User: The target is bacterial S-adenosylmethionine decarboxylase proenzyme.

Target sequence: MSHALSKHLLVDLYGCPADLLNDVTGLETVMIEAAQRAGATVINSMFHHFSPFGVSGVVVIQESHLTIHTWPEQGFAAVDLFTCGTQTKPRRALIHLKRALQSTRVEVRQFRRGQGDASPAKTGSSRNFGG

Starting binder: GKKKKKLLKELEEQLKQMKEFMKRFYEQMKELVKEYGGSEQLKKTIELIKDTLERYKRFLEFRIKKAS

Predicted starting complex, target first:
Amino acid sequence: MSHALSKHLLVDLYGCPADLLNDVTGLETVMIEAAQRAGATVINSMFHHFSPFGVSGVVVIQESHLTIHTWPEQGFAAVDLFTCGTQTKPRRALIHLKRALQSTRVEVRQFRRGQGDASPAKTGSSRNFGG
Amino acid sequence: GKKKKKLLKELEEQLKQMKEFMKRFYEQMKELVKEYGGSEQLKKTIELIKDTLERYKRFLEFRIKKAS
């Protein structure tokens, strides 16, 4: 712990049943459980259902967070998981999300942050995030 | 067509709801920071969440442009 490191995981979950991705109460439960399985203590959460389809949600942890936005009509969920330090177990959260959302394919991109020389500038990609 | 028009109306309503959700989130986070004594770490966490929510909003805006 001589310096703080954070990880940003972009998690794309495909092939999820639409009913699960449109269930705001269920998604809040799943996301809080994912944070807990990663070893985090949740301090706040906010979730919202977008009529007729879609949910956005945030789970706040003092040093980290999880966010989700869903496209039930496409069977797709985008989850962002930010963690700080070395004590969290983000793989446990990913396993839980895949199982709970019944995803058939999960794609994960990982970025490390906390050093000025990590060369993220050369990845100044325009965030080809679903564009 | 009529499917494109229906999709556009739905996307525009979702964008409105996303903006309202983001506003409520920002207001609630101001209170959360006060509860945590102005924690600089929590402030940084909230800024990262704002960036992510802004990405979700921009993706929705992009879909509206494509459907227009």

Model: All structures and outcomes here are computed predictions, not experimental measurements.

User: What does T52N do to the binder?

Model: It ranks higher and becomes the parent. The binder's Thr52 rests against the target's Thr67 and Asp80, whereas Asn52 hydrogen-bonds to Thr67 and His69. Its amide seems to suit this polar patch, even though the binder's Tyr56 loses its own bond to Thr67.

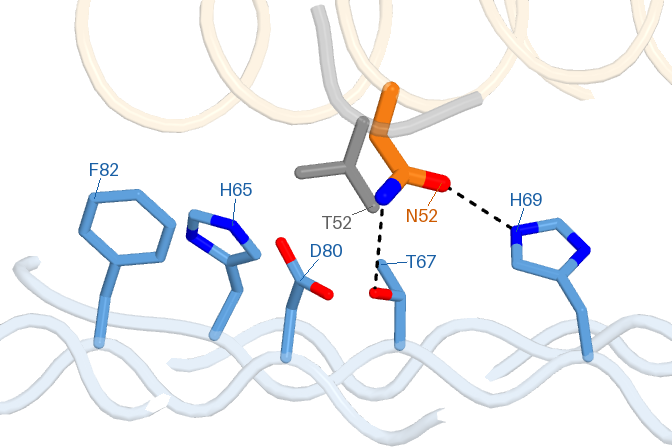
T52N, with the old side chain in gray, the new one in orange and target residues, including Thr67, His69 and Asp80, in blue. The close-ups each come from a single predicted structure, whose polar contacts are dashed; the text counts only contacts that most of the models share.

User: And S39R?

Model: This variant ranks lower. Serine and arginine in this binder loop both only graze the target's Gln62, so the contacts leave the drop unexplained.

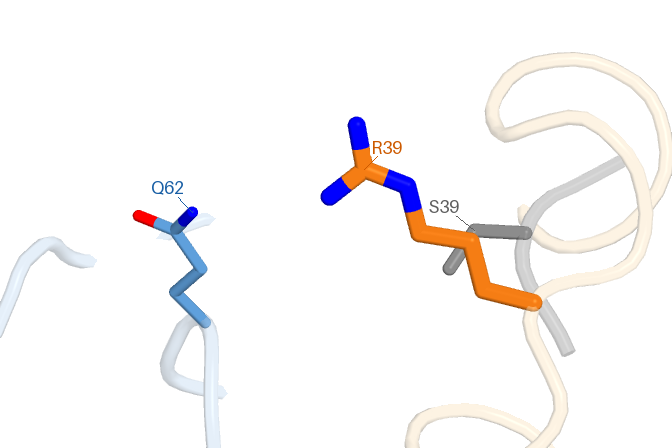
S39R beside the target's Gln62.

User: How about Q17Y?

Model: It ranks far lower, with no reliable placement on the target. Gln17, in the binder's first helix, hydrogen-bonds to the target's His48 and leans on Phe50. A bulky ring probably cannot reproduce that fit.

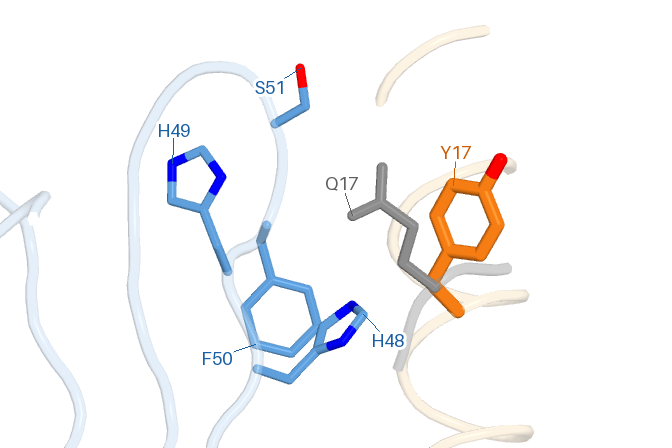
Q17Y near the target's His48 and Phe50.

User: What about F21N+R24V+Q28W?

Model: The variant falls far below the parent, and its pose is uncertain. In the parent, all three binder residues touch the target's Met46, Phe21 also covers Phe47 and His48, and Gln28 hydrogen-bonds to Asn44. Any of the substitutions could disturb the fit along this strand.

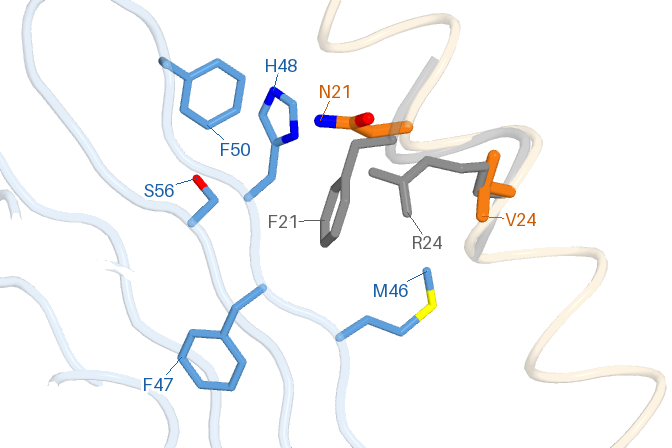
F21N and R24V, laid onto the parent's pose, near the target's Met46, Phe47 and His48.

User: And Q14V+R24Y+N52S?

Model: That ranks lower. The binder's Val14 keeps contact with the target's Phe50 but loses glutamine's bond to the Phe53 backbone. Tyr24 still touches the target's Met46, while Ser52 bonds to Thr67 and Asp80 instead of Thr67 and His69. The binder's Gln17 also loses its His48 bond, so no single cause stands out.

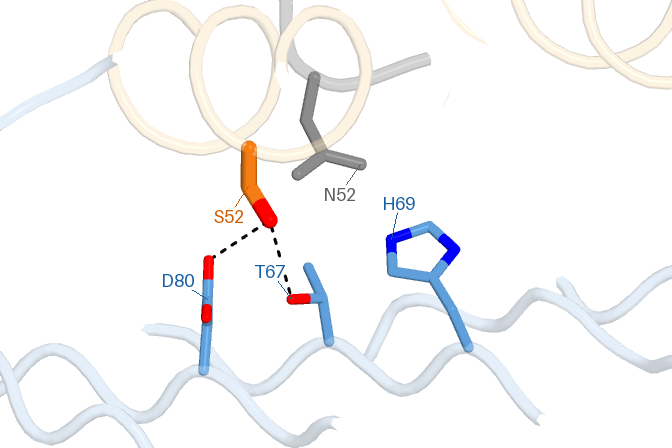
N52S among the target's Thr67, His69 and Asp80.

User: What happens with F59Y?

Model: It ranks higher and is carried forward with T52N. The ring, on the binder's second helix, stays against the target's Trp71, and the added hydroxyl hydrogen-bonds to that residue. Gaining a polar contact while keeping the aromatic one may explain the rise.

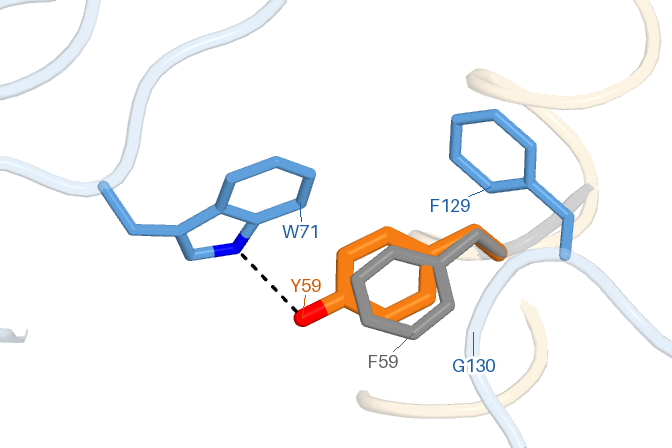
F59Y, with the old binder laid onto the new pose, near the target's Trp71, Phe129 and Gly130.

User: How does Q17K fare?

Model: Far lower, with no trustworthy pose. Lysine is flexible, but it is charged and cannot accept a hydrogen bond. With tyrosine also falling here, the target's His48 and Phe50 appear to favor glutamine's neutral amide.

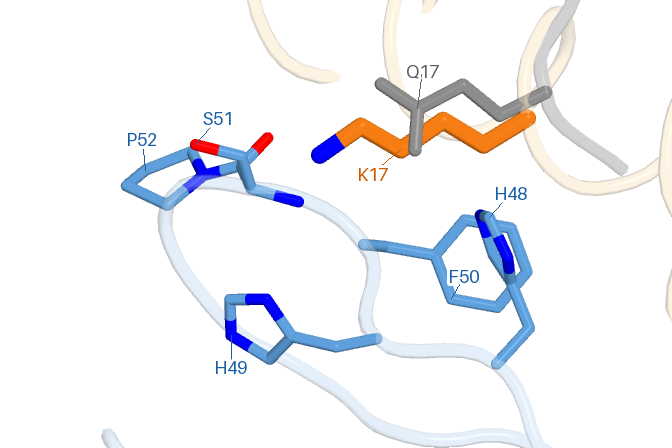
Q17K, laid onto the parent's pose, near the target's His48 and Phe50.

User: And M29V+R55E+R58L?

Model: This combination ranks far lower. The binder's Met29 reaches the target's Asn44 and Val60, which the shorter valine does not. Glu55 trades arginine's salt bridge with the target's Asp80 for one with Arg127, plus contact with Phe129. Binder position 58 makes no lasting contact either way. Lost packing or the charge reversal could be responsible.

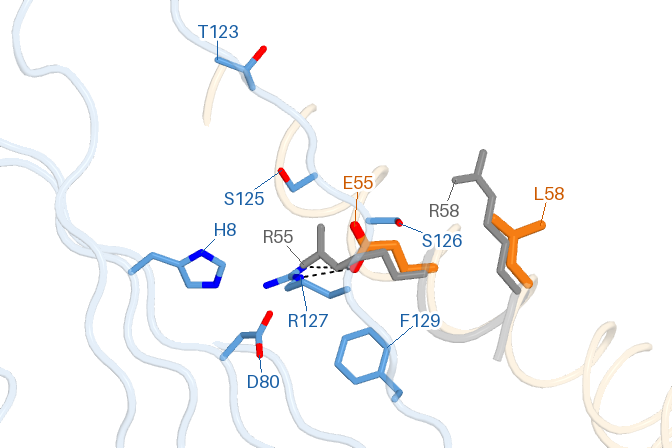
R55E and R58L, with the target's Asp80, Arg127 and Phe129.

User: What does Y56A do?

Model: The rank is about level, and the parent stays. The binder's Tyr56 touches the target's His69 and Trp71, while alanine keeps only His69. The large ring seems dispensable. The binder's Tyr59 also loses its bond to Trp71, which casts doubt on that bond as the reason F59Y helps.

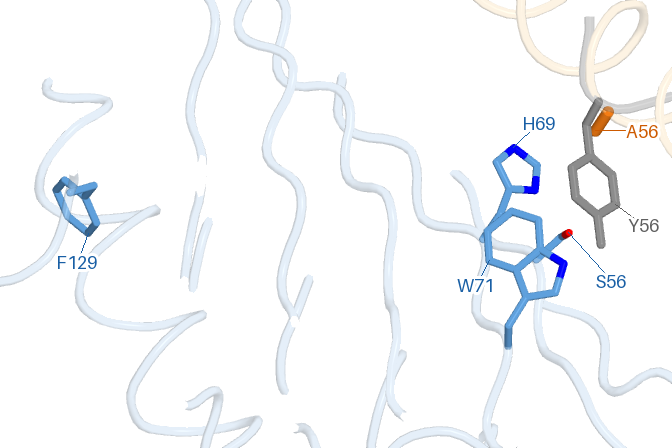
Y56A near the target's His69 and Trp71.

User: What about Q17N+M18I+I49H?

Model: It ranks far lower and cannot be placed with confidence. Asparagine may be too short to bond with the target's His48 as the binder's Gln17 does. The other substitutions alter the binder's Met18, against the target's Phe50, and put a polar ring where Ile49 meets Val58 and His65. Their effects cannot be separated.

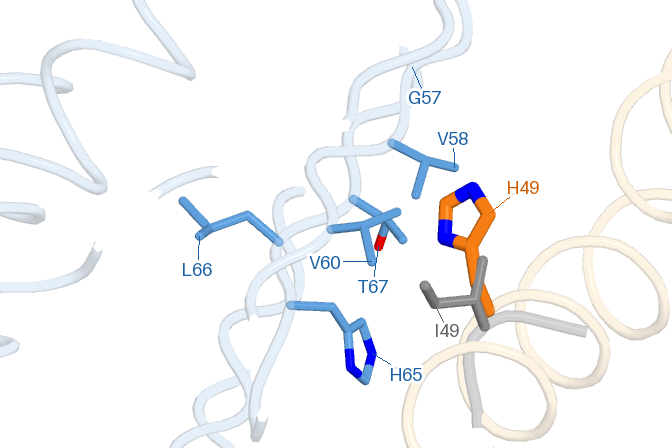
I49H, laid onto the parent's pose, near the target's Val58 and His65.

User: And Q41E?

Model: The rank is essentially unchanged, so the parent is kept. The binder's Gln41 hydrogen-bonds to the target's Glu63. Glutamate stays in contact but replaces that bond with a close pair of negative charges, which this spot apparently tolerates.

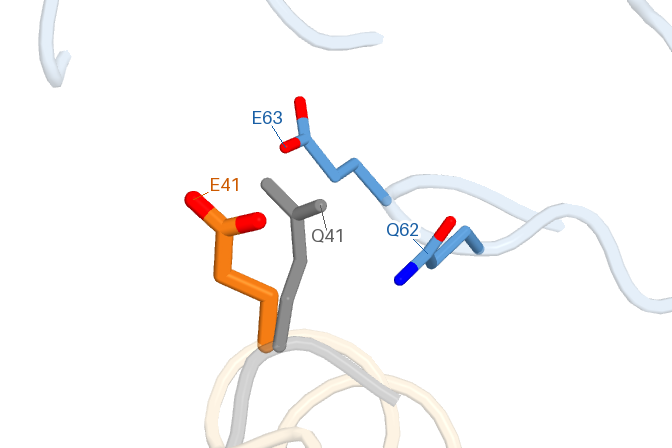
Q41E beside the target's Gln62 and Glu63.

User: How does G1S+M18L+T45I compare?

Model: It ranks far lower. Binder position 1 stays clear of the target, and Leu18 keeps methionine's contact with the target's Phe50. Ile45 lies against the target's Glu63, Ser64 and His65 but lacks the hydroxyl that bonds Thr45 to the Gln62 backbone. That loss is a plausible cause, though the binder's Gln14, Met29 and Leu42 also lose contacts.

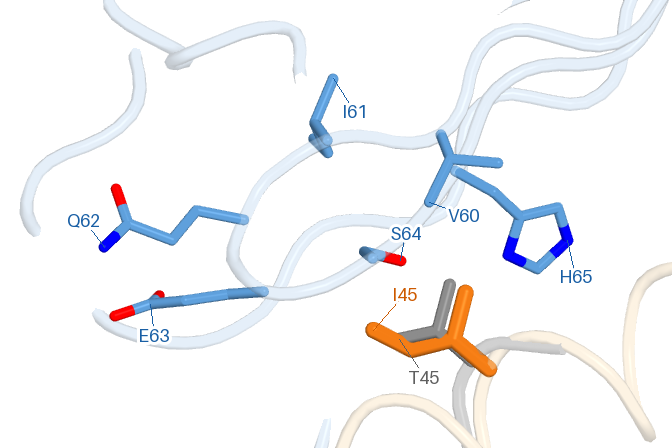
T45I near the target's Gln62, Glu63, Ser64 and His65.

User: And F21N+Q41R+D51F?

Model: This variant ranks far lower, without a dependable pose. It removes the binder's Phe21 ring from the target's Met46, Phe47 and His48, replaces the Gln41 that bonds to Glu63, and changes Asp51, which has no stable target contact. Both variants containing F21N lose their pose, which suggests the ring matters without isolating it.

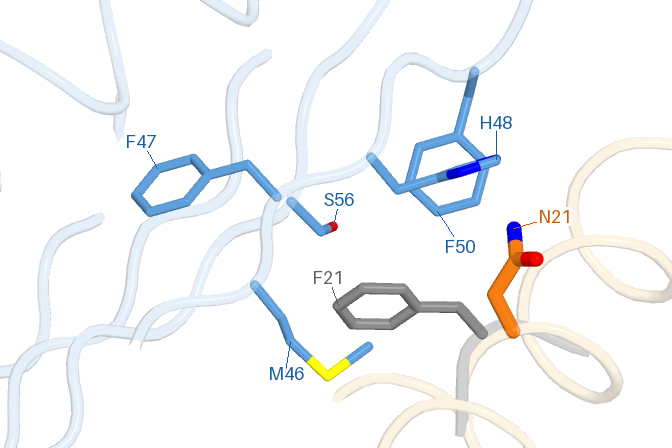
F21N, laid onto the parent's pose, near the target's Met46, Phe47 and His48.

User: What does L32A do?

Model: It drops far below the parent. Leu32, late in the binder's first helix, sits against the target's Ile43 and Asn44, beyond alanine's reach. The binder's Leu42 also leaves Ile43, and Thr45 loses its bond to the Gln62 backbone, so the leucine probably supports a whole cluster of contacts.

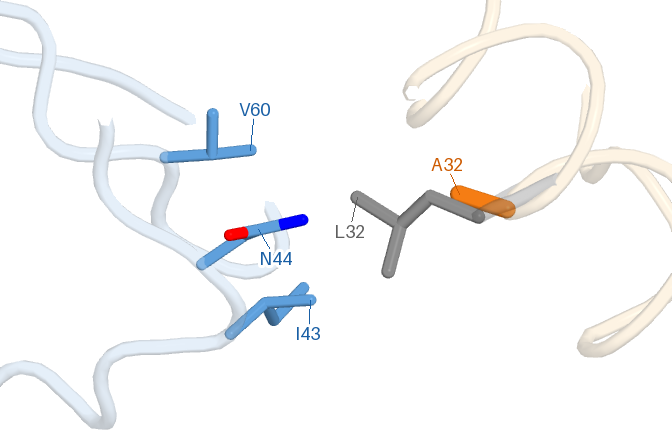
L32A near the target's Ile43, Asn44 and Val60.

User: How about R63Y?

Model: It ranks lower. Neither Arg63 in the parent nor the tyrosine holds a contact with the target, so the effect looks indirect. Among other shifts, the binder's Asn52 loses hydrogen bonds to the target's His69 and Asp80, though why is unclear.

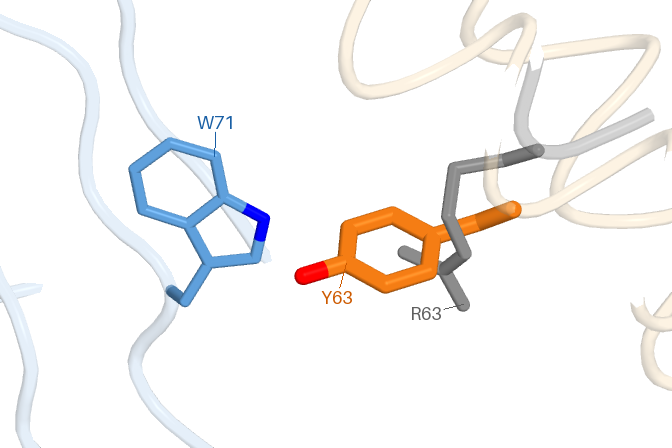
R63Y, with the target's Trp71.

User: And Y36A?

Model: The variant ranks far lower. The binder's Tyr36 covers the target's Ile43, and alanine loses that contact. As with L32A, the binder's Leu42 leaves Ile43 and Thr45 loses its backbone bond. Bulky side chains around Ile43 seem to hold this end of both helices in place.

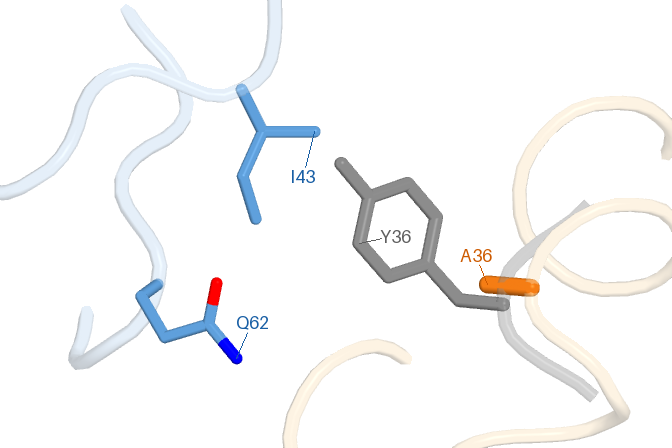
Y36A near the target's Ile43 and Gln62.

User: What about Q14R+Q41E+Y56A?

Model: It ranks higher and becomes the parent. The binder's Arg14 keeps contact with the target's Phe50, reaches Trp71, and bonds to the backbone of Thr70 instead of Phe53. Glu41 again sits close to the target's Glu63, and Ala56 touches His69 and Phe129. The binder's Leu11 and Leu60 now meet Trp71, although Asn52 and Arg55 lose their bonds to Asp80 and Tyr59 its bond to Trp71.

Q41E and Y56A each leave the rank level alone, which points to Arg14. It is never tested singly, however, and may depend on room left by Ala56.

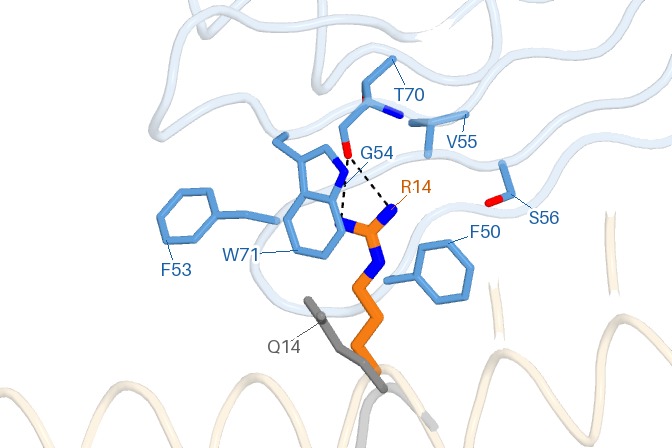
Q14R among the target's Phe50, Phe53, Thr70 and Trp71.

User: Which design is best overall?

Model: The one carrying Q14R+Q41E+T52N+Y56A+F59Y, which ranks far higher than the start and has a confidently predicted interface.

Final binder: GKKKKKLLKELEERLKQMKEFMKRFYEQMKELVKEYGGSEELKKTIELIKDNLERAKRYLEFRIKKAS

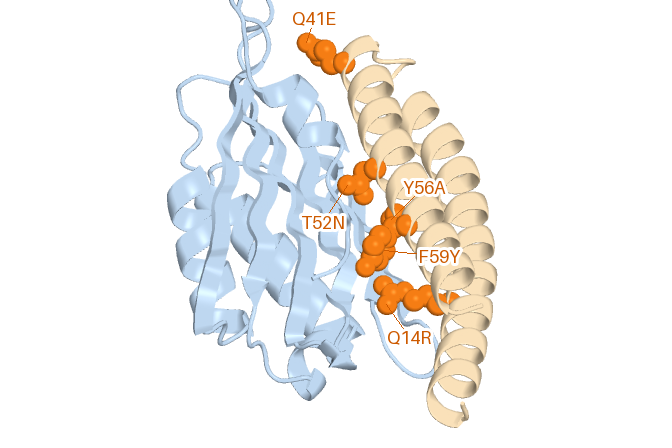
The final complex, with the target in pale blue, the binder in pale orange and side chains that differ from the start as orange spheres.

User: What does this target want from a binder?

Model: The predictions favor large side chains at binder positions 32 and 36, here leucine and tyrosine, around the target's Ile43. They favor glutamine at 17, beside the target's His48 and Phe50, and asparagine at 52, bonding to Thr67 and His69. Near the target's Trp71 they favor tyrosine at 59 and, at least alongside Glu41 and Ala56, arginine at 14.

The binder's Phe21, Met29, Thr45 and Ile49 also look worth keeping, though that evidence comes only from combined substitutions. Position 41 tolerates a negative charge, and 56 can be small.

The predictions argue against alanine at binder positions 32 or 36, tyrosine or lysine at 17, arginine at 39 and tyrosine at 63.